Target, a molybdate transport system regulatory protein from Alphaproteobacteria: MANSKTAAAPHSAAASPARGVTRLTHNPEGPAGRLTIRVDLGQQGALGPGKIRLMELINETGSISAAGRAMEMSYRRAWLLIDSLNHAFRAPLVATQHGGSRGGGAVLTPLGQDIVARYRRLERAAHTAVADDLDALAEAVATG

Starting minibinder, 64 residues: LKARIRSFLKKQGISPKIAERFLAFFDKHPASASGKVSQEELEFILDEFLAKNKITAAEMEEDQ

Computed backbone of the complex, before any changes:
């Protein structure tokens, strides 16, 4: 007994909102079905969207202080996250400015830029690969 | 001025121990000469202070 398959509709690349910074605080009002990816770094910790967003904001604003403020994060917390990133890899991801640097008080190093780009590429690839499952999960969430 | 700076540092999660070191640094900083400083200026001076004084993660995590 053979099942026949109906013709597959072509999938469309659904336009995801091309958005600026995503806040990393918990948002119970946000849509269901969002994917959050943590890349384990072994003993060096983990890389997730919060650390990546902080690095992106440093690249955009030129300072740890401004990046932390944009994420509604205390300076202390932002500073500690950056310090951990700078010790997690073989070279620093964020450099503080002393005369001769480009831009403001802090910048991403070339390694920092590469890590951010790679994380965002893997995040997009994963989201695309599982979009149908995410949609199904979102449809199954209670509406109450 | 010092009370305002201490309040700012407390809101930023900076321990009193590090805050006193910051205030000593700030007293020697050119921005202190006017007797007035914006929050944005304080944020940049804080970045400068932590880098120049080689504050460690252990020190930053230390509470009171």
């Amino acid at each position: 007994m053979a099942n026949s398959k109906t013709a597959a509709a072509p999938h469309s690349a659904a336009a995801s909102p091309a958005r600026g910074v995503t806040r990393l605080t918990h948002n119970p009002e946000g849509p269901a079905g969002r994917l959050t990816i943590r890349v384990d770094l072994g003993q060096q910790g983990a890389l997730g969207p919060g650390k990546i967003r902080l690095m992106e904001l440093i690249n955009e604003t030129g300072s740890i202080s401004a990046a932390g403020r944009a994420m509604e994060m205390s300076y202390r917390r932002a500073w500690l996250l950056i310090d951990s990133l700078n010790h997690a890899f073989r070279a620093p991801l964020v450099a503080t400015q002393h005369g001769g640097s480009r831009g403001g008080g802090a910048v991403l190093t070339p390694l920092g830029q590469d890590i951010v780009a790679r994380y965002r590429r893997l995040e997009r690839a994963a989201h695309t690969a599982v979009a149908d499952d995410l949609d199904a999960l979102a449809e199954a969430v209670a509406t109450g | 001025l010092k009370a305002r700076i201490r309040s700012f540092l407390k809101k930023q999660g900076i321990s009193p121990k590090i805050a006193e070191r910051f205030l000593a640094f700030f007293d020697k900083h050119p921005a202190s000469a006017s007797g007035k400083v914006s929050q944005e200026e304080l944020e940049f001076i804080l970045d400068e202070f932590l880098a120049k004084n080689k504050i460690t993660a252990a020190e930053m995590e230390e509470d009171q």

The site spans a target helix bearing Y75, R76, W79 and L80, a polar patch at S63, S65 and R69, and strand residue T96. The binder meets it with helices 4 and 5, plus Q12 on helix 1. All structures and binding outcomes here come from computation, with no experiment behind them. Each design is made from, and ranked against, the best one so far, called the template.

## Design 1: I55->R + A57->L

Binder loop residue I55 grazes target W79, while A57 on helix 5 brushes target W79, L80 and D83. Seemingly, the variant's predicted affinity is far lower than the template's. No reliable pose emerges. Added charge or bulk may suit this largely hydrophobic patch poorly, but the two replacements cannot be separated.

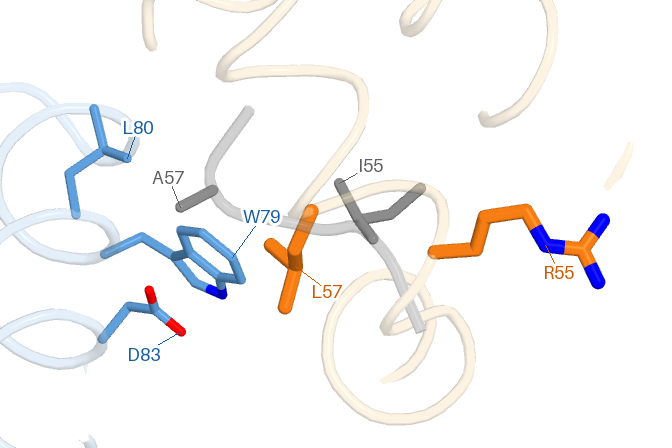
I55->R + A57->L on the template's pose near target W79, L80 and D83, with old side chains gray, new ones orange and target residues blue. Here and below, any dashes link polar atoms that lie close in one sampled model; a bond that most other predictions lack is treated as absent in the text.

## Design 2: L46->W + E61->Y

L46 on binder helix 4 rests against target Y75. E61 on helix 5 touches target L80 and forms a backbone hydrogen bond to R76. Against the target, the pair makes for a much worse predicted binder. Its placement is uncertain, and either new ring could be crowding the interface.

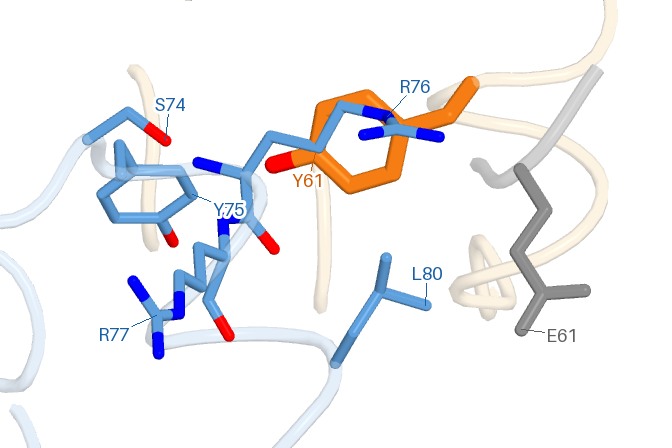
E61->Y on the template's pose, with target S74, Y75, R76, R77 and L80.

## Design 3: F44->N + M60->L

F44 on helix 4 contacts target S63. M60 on helix 5 lies against target R76, W79 and L80, its backbone hydrogen-bonded to R76. When you put both replacements into the binder, modelled affinity falls steeply. No dependable complex results, and this design alone cannot assign the loss to either position.

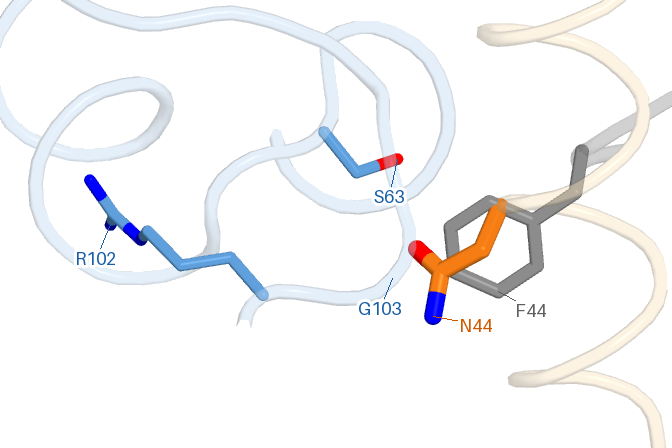
F44->N beside target S63, R102 and G103.

## Design 4: L46->I

Binder L46, which leans on target Y75, becomes its isomer. The variant is expected to bind about as well as the template, which stays unchanged. I46 still meets Y75, and binder E43 gains contact with target A66. An aliphatic side chain of this size appears sufficient.

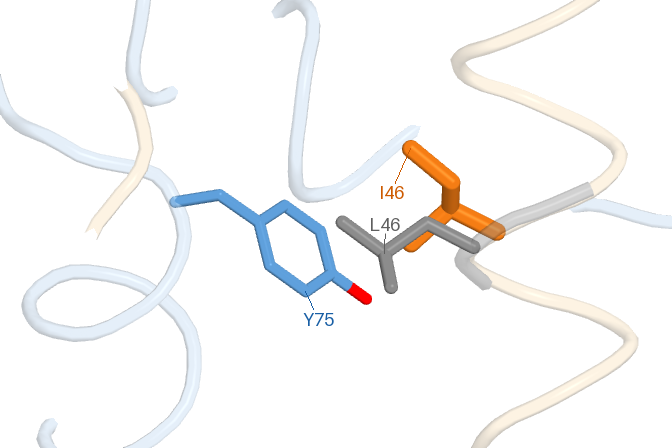
L46->I beside target Y75.

## Design 5: K11->H + A51->Q

K11 on helix 1 just reaches target S74, and A51 on helix 4 sits against target T96. Predicted affinity seems about the same as the template's, so neither replacement is kept. H11 stays marginal. Q51 touches target T96 and H98, hydrogen-bonding to H98 and the Q97 backbone. These bonds may only repay the cost of taking polar groups out of water.

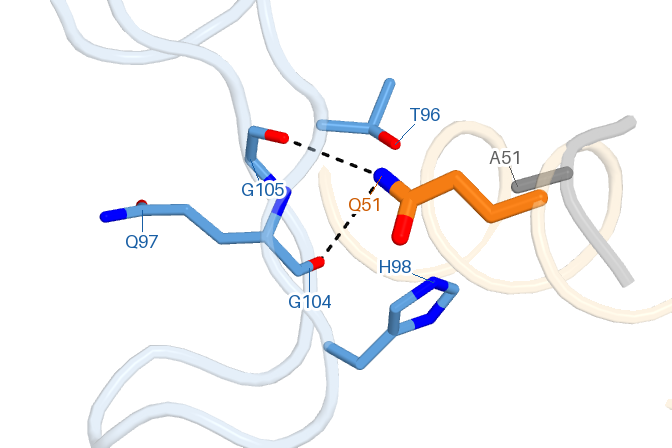
A51->Q with target T96, Q97, H98, G104 and G105.

## Design 6: M60->L

Binder M60, the neighbor of target R76, W79 and L80, now changes alone. This makes for a far worse binder in the prediction, with no trustworthy pose. Leucine is hydrophobic too, but shorter and branched, so shape probably matters. This replacement could account for design 3, leaving the effect of F44->N unknown.

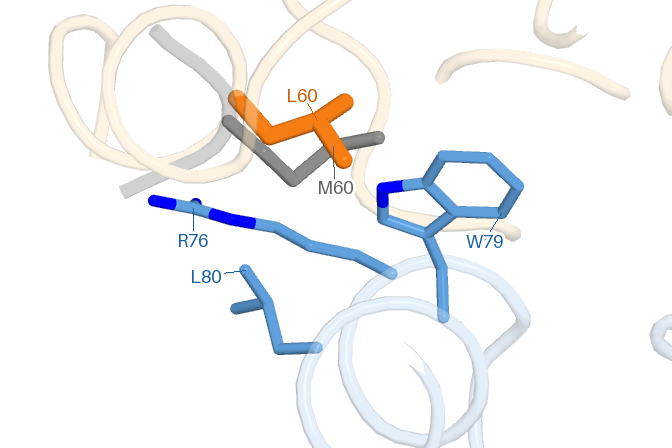
M60->L with target R76, W79 and L80.

## Design 7: M60->S

A small polar residue replaces the methionine lying across target R76, W79 and L80. With serine in the binder, computed affinity drops sharply. The pose is unresolved, but serine presumably leaves that nonpolar surface uncovered.

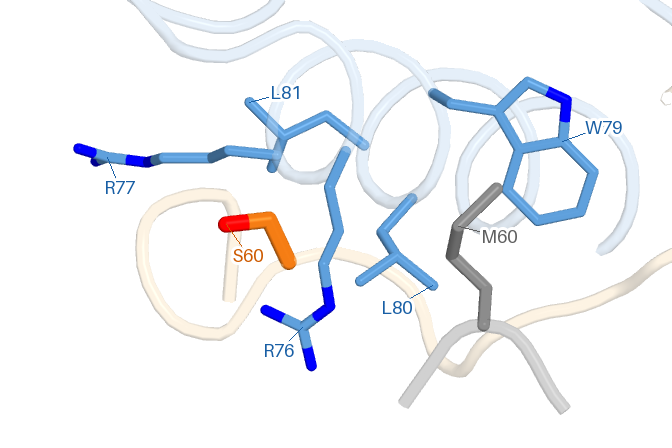
M60->S on the template's pose, with target R76, R77, W79, L80 and L81.

## Design 8: L46->Y

The binder leucine facing target Y75 becomes aromatic. The variant is predicted to bind far less avidly than the template, and it cannot be placed with confidence. Since isoleucine is tolerated, the space may be too tight for a large ring, which would also fit the tryptophan of design 2.

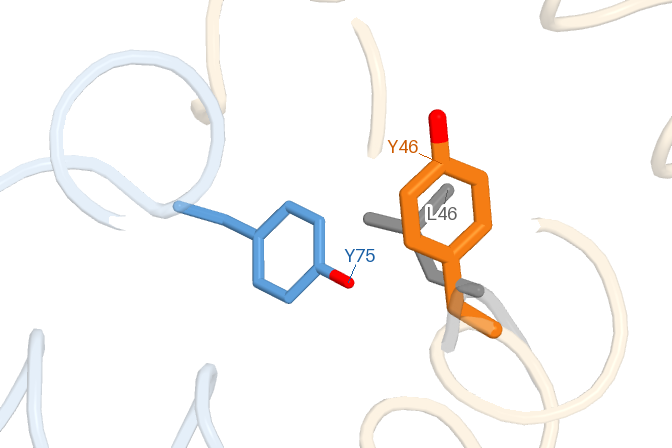
L46->Y beside target Y75.

## Design 9: L50->F

L50 on helix 4 presses against target Y75 and W79. The variant's modelled affinity is far higher than the template's, and it becomes the new template. F50 keeps both partners, while binder D47 gains a hydrogen bond to target S63 and binder M60 reaches target Y75. The phenyl ring probably fills the space by the two aromatics better, helping the neighbors settle.

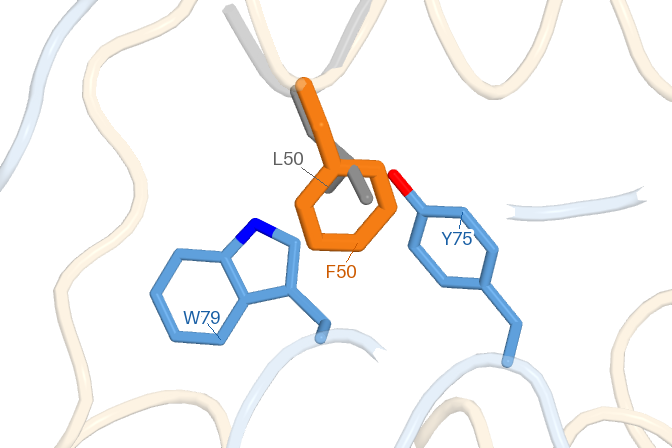
L50->F with target Y75 and W79, the old binder laid onto the new pose.

## Design 10: E48->D

E48 on helix 4 lies along target G103 and G104. Shortening it makes for an essentially unchanged predicted binder, and the template stands. D48 meets the same glycines, suggesting that the extra reach is unnecessary.

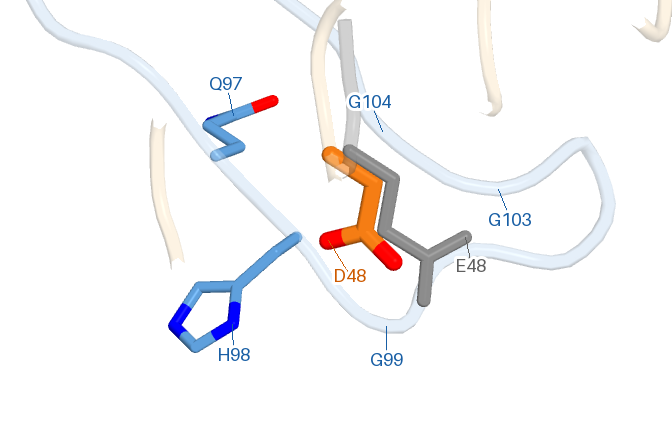
E48->D with target Q97, H98, G99, G103 and G104.

## Design 11: K52->Y

K52 on helix 4 skims target H98. When you put tyrosine here, predicted affinity roughly holds, so K52 stays. Y52 makes fuller contact with H98, but this edge of the site may contribute little, as design 5 also suggests.

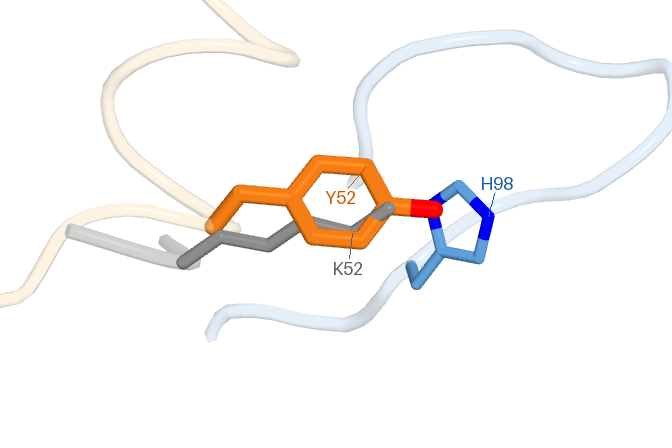
K52->Y beside target H98.

## Design 12: D47->K + F50->Q

In the template, D47 on helix 4 hydrogen-bonds to target S63 and S65, including the S65 backbone, and F50 meets target Y75 and W79. The variant is expected to bind much less avidly. No credible pose is found. Lysine cannot accept those bonds and glutamine lacks the ring, so either or both could be responsible.

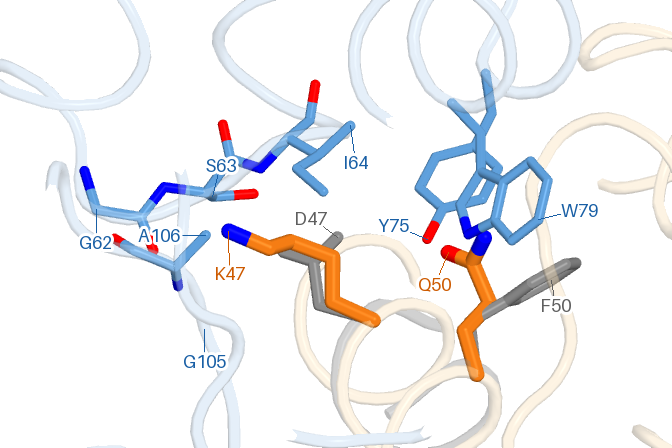
D47->K + F50->Q on the template's pose, with target residues including S63, I64, Y75 and W79.

## Design 13: D47->T

Only the binder aspartate bonded to target S63 and S65 changes. Computed affinity is lower than the template's. T47 contacts target G105 and loses the serine bonds. A short, neutral side chain apparently cannot stand in for a carboxylate that accepts several hydrogen bonds at once.

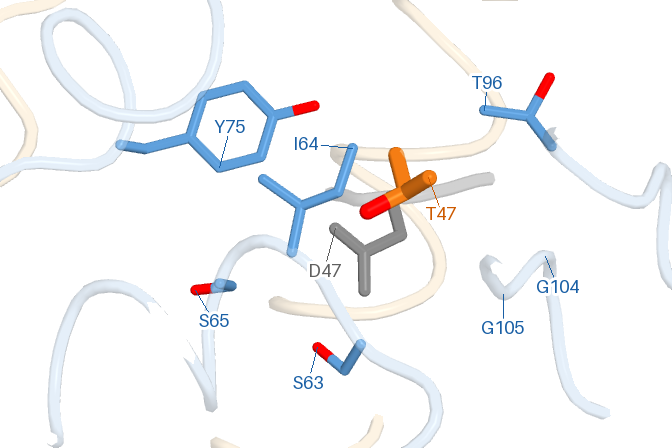
D47->T with target S63, I64, S65, Y75, T96, G104 and G105.

## Design 14: M60->Q

Binder M60 now spans target Y75, R76, W79 and L80. Glutamine makes for a much worse predicted binder. Q60 retains only W79, the backbone bond to R76 disappears, and binder E61 loses target L80. Glutamine has similar length but is polar, so alongside leucine and serine it suggests that both reach and hydrophobicity are needed.

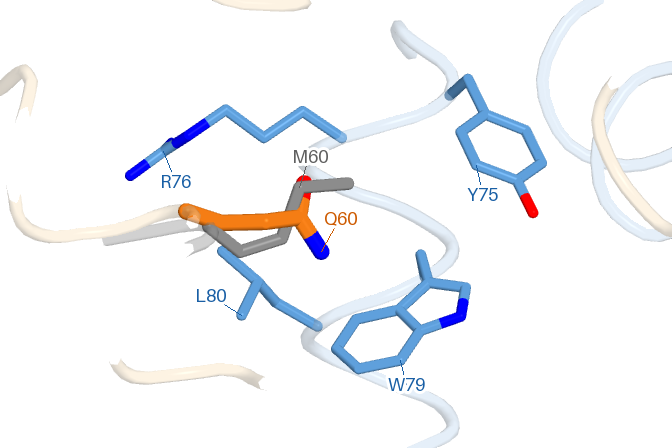
M60->Q with target Y75, R76, W79 and L80.

## Design 15: E48->H

The binder glutamate beside target G103 and G104 gives way to histidine. With this replacement, modelled affinity holds about level, and the template keeps E48. H48 touches the same glycines. As aspartate also serves, neither charge nor exact shape seems important here.

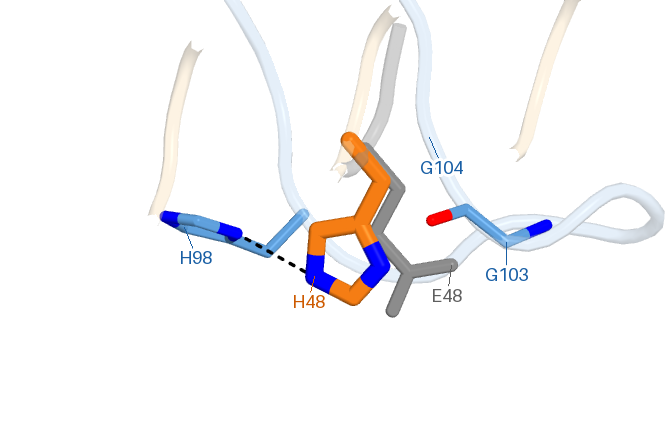
E48->H with target H98, G103 and G104.

## Design 16: E61->M

Binder E61 rests on target L80. The variant is predicted to bind more avidly than the template and takes its place. M61 has the same partner, so the gain plausibly comes from setting a flexible nonpolar chain against leucine in place of a charged one.

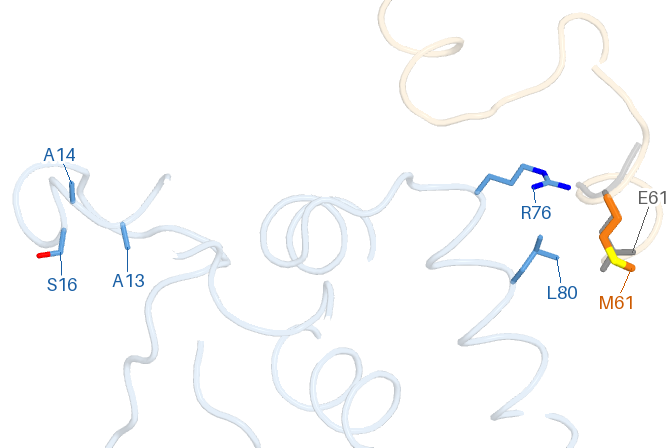
E61->M with target A13, A14, S16, R76 and L80.

## Design 17: F44->H + I55->F

In this template, binder F44 contacts target R102 and binder I55 only grazes target W79. Seemingly, the variant's predicted affinity is higher, and both replacements are carried forward. H44 has no consistent target contact, whereas F55 sits against W79. The added aromatic packing is a plausible cause, though neither replacement is tested alone.

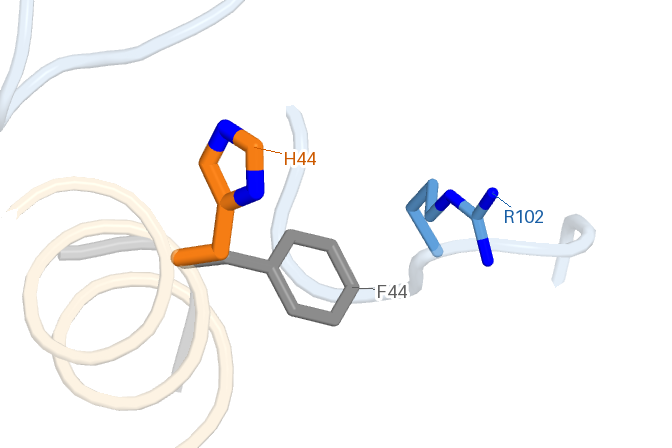
F44->H beside target R102.

## What the predictions favor

The best design combines L50->F + E61->M + F44->H + I55->F. It ranks far above the start, with a confidently predicted interface.

Final sequence: LKARIRSFLKKQGISPKIAERFLAFFDKHPASASGKVSQEELEHILDEFFAKNKFTAAEMMEDQ

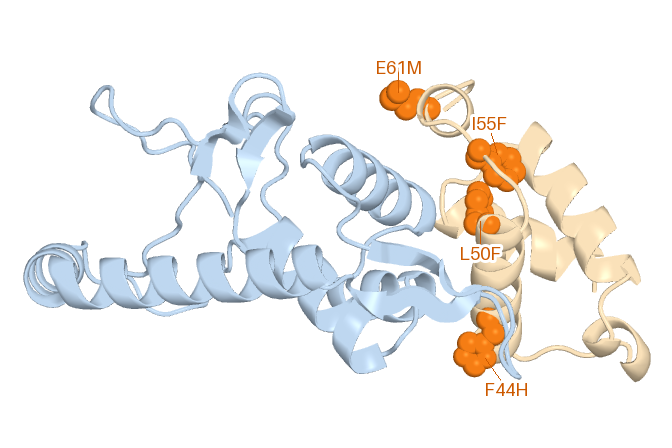
The final complex, with the target pale blue, the binder pale orange and side chains that differ from the start as orange spheres.

The predictions favor well-fitted hydrophobic cover over target Y75, W79 and L80. On the binder, that means phenylalanine at 50, leucine or isoleucine at 46, and methionine at 60 and 61. Phenylalanine at 55 may extend the cover, though its evidence is shared with H44.

Polar contacts flank this core. Binder position 47 favors aspartate, bonded to target S63 and S65. Binder Q12 hydrogen-bonds to the target backbone at Y75 and R76, and binder E43 forms a salt bridge with target R69, but neither is varied here.

The predictions disfavor a large ring at binder position 46, threonine at 47, and shorter or polar side chains at 60. The replacements tried at 11, 48, 51 and 52 change little, even when they add contacts, so fit against the target's aromatic helix appears to matter more than extra contacts at the rim.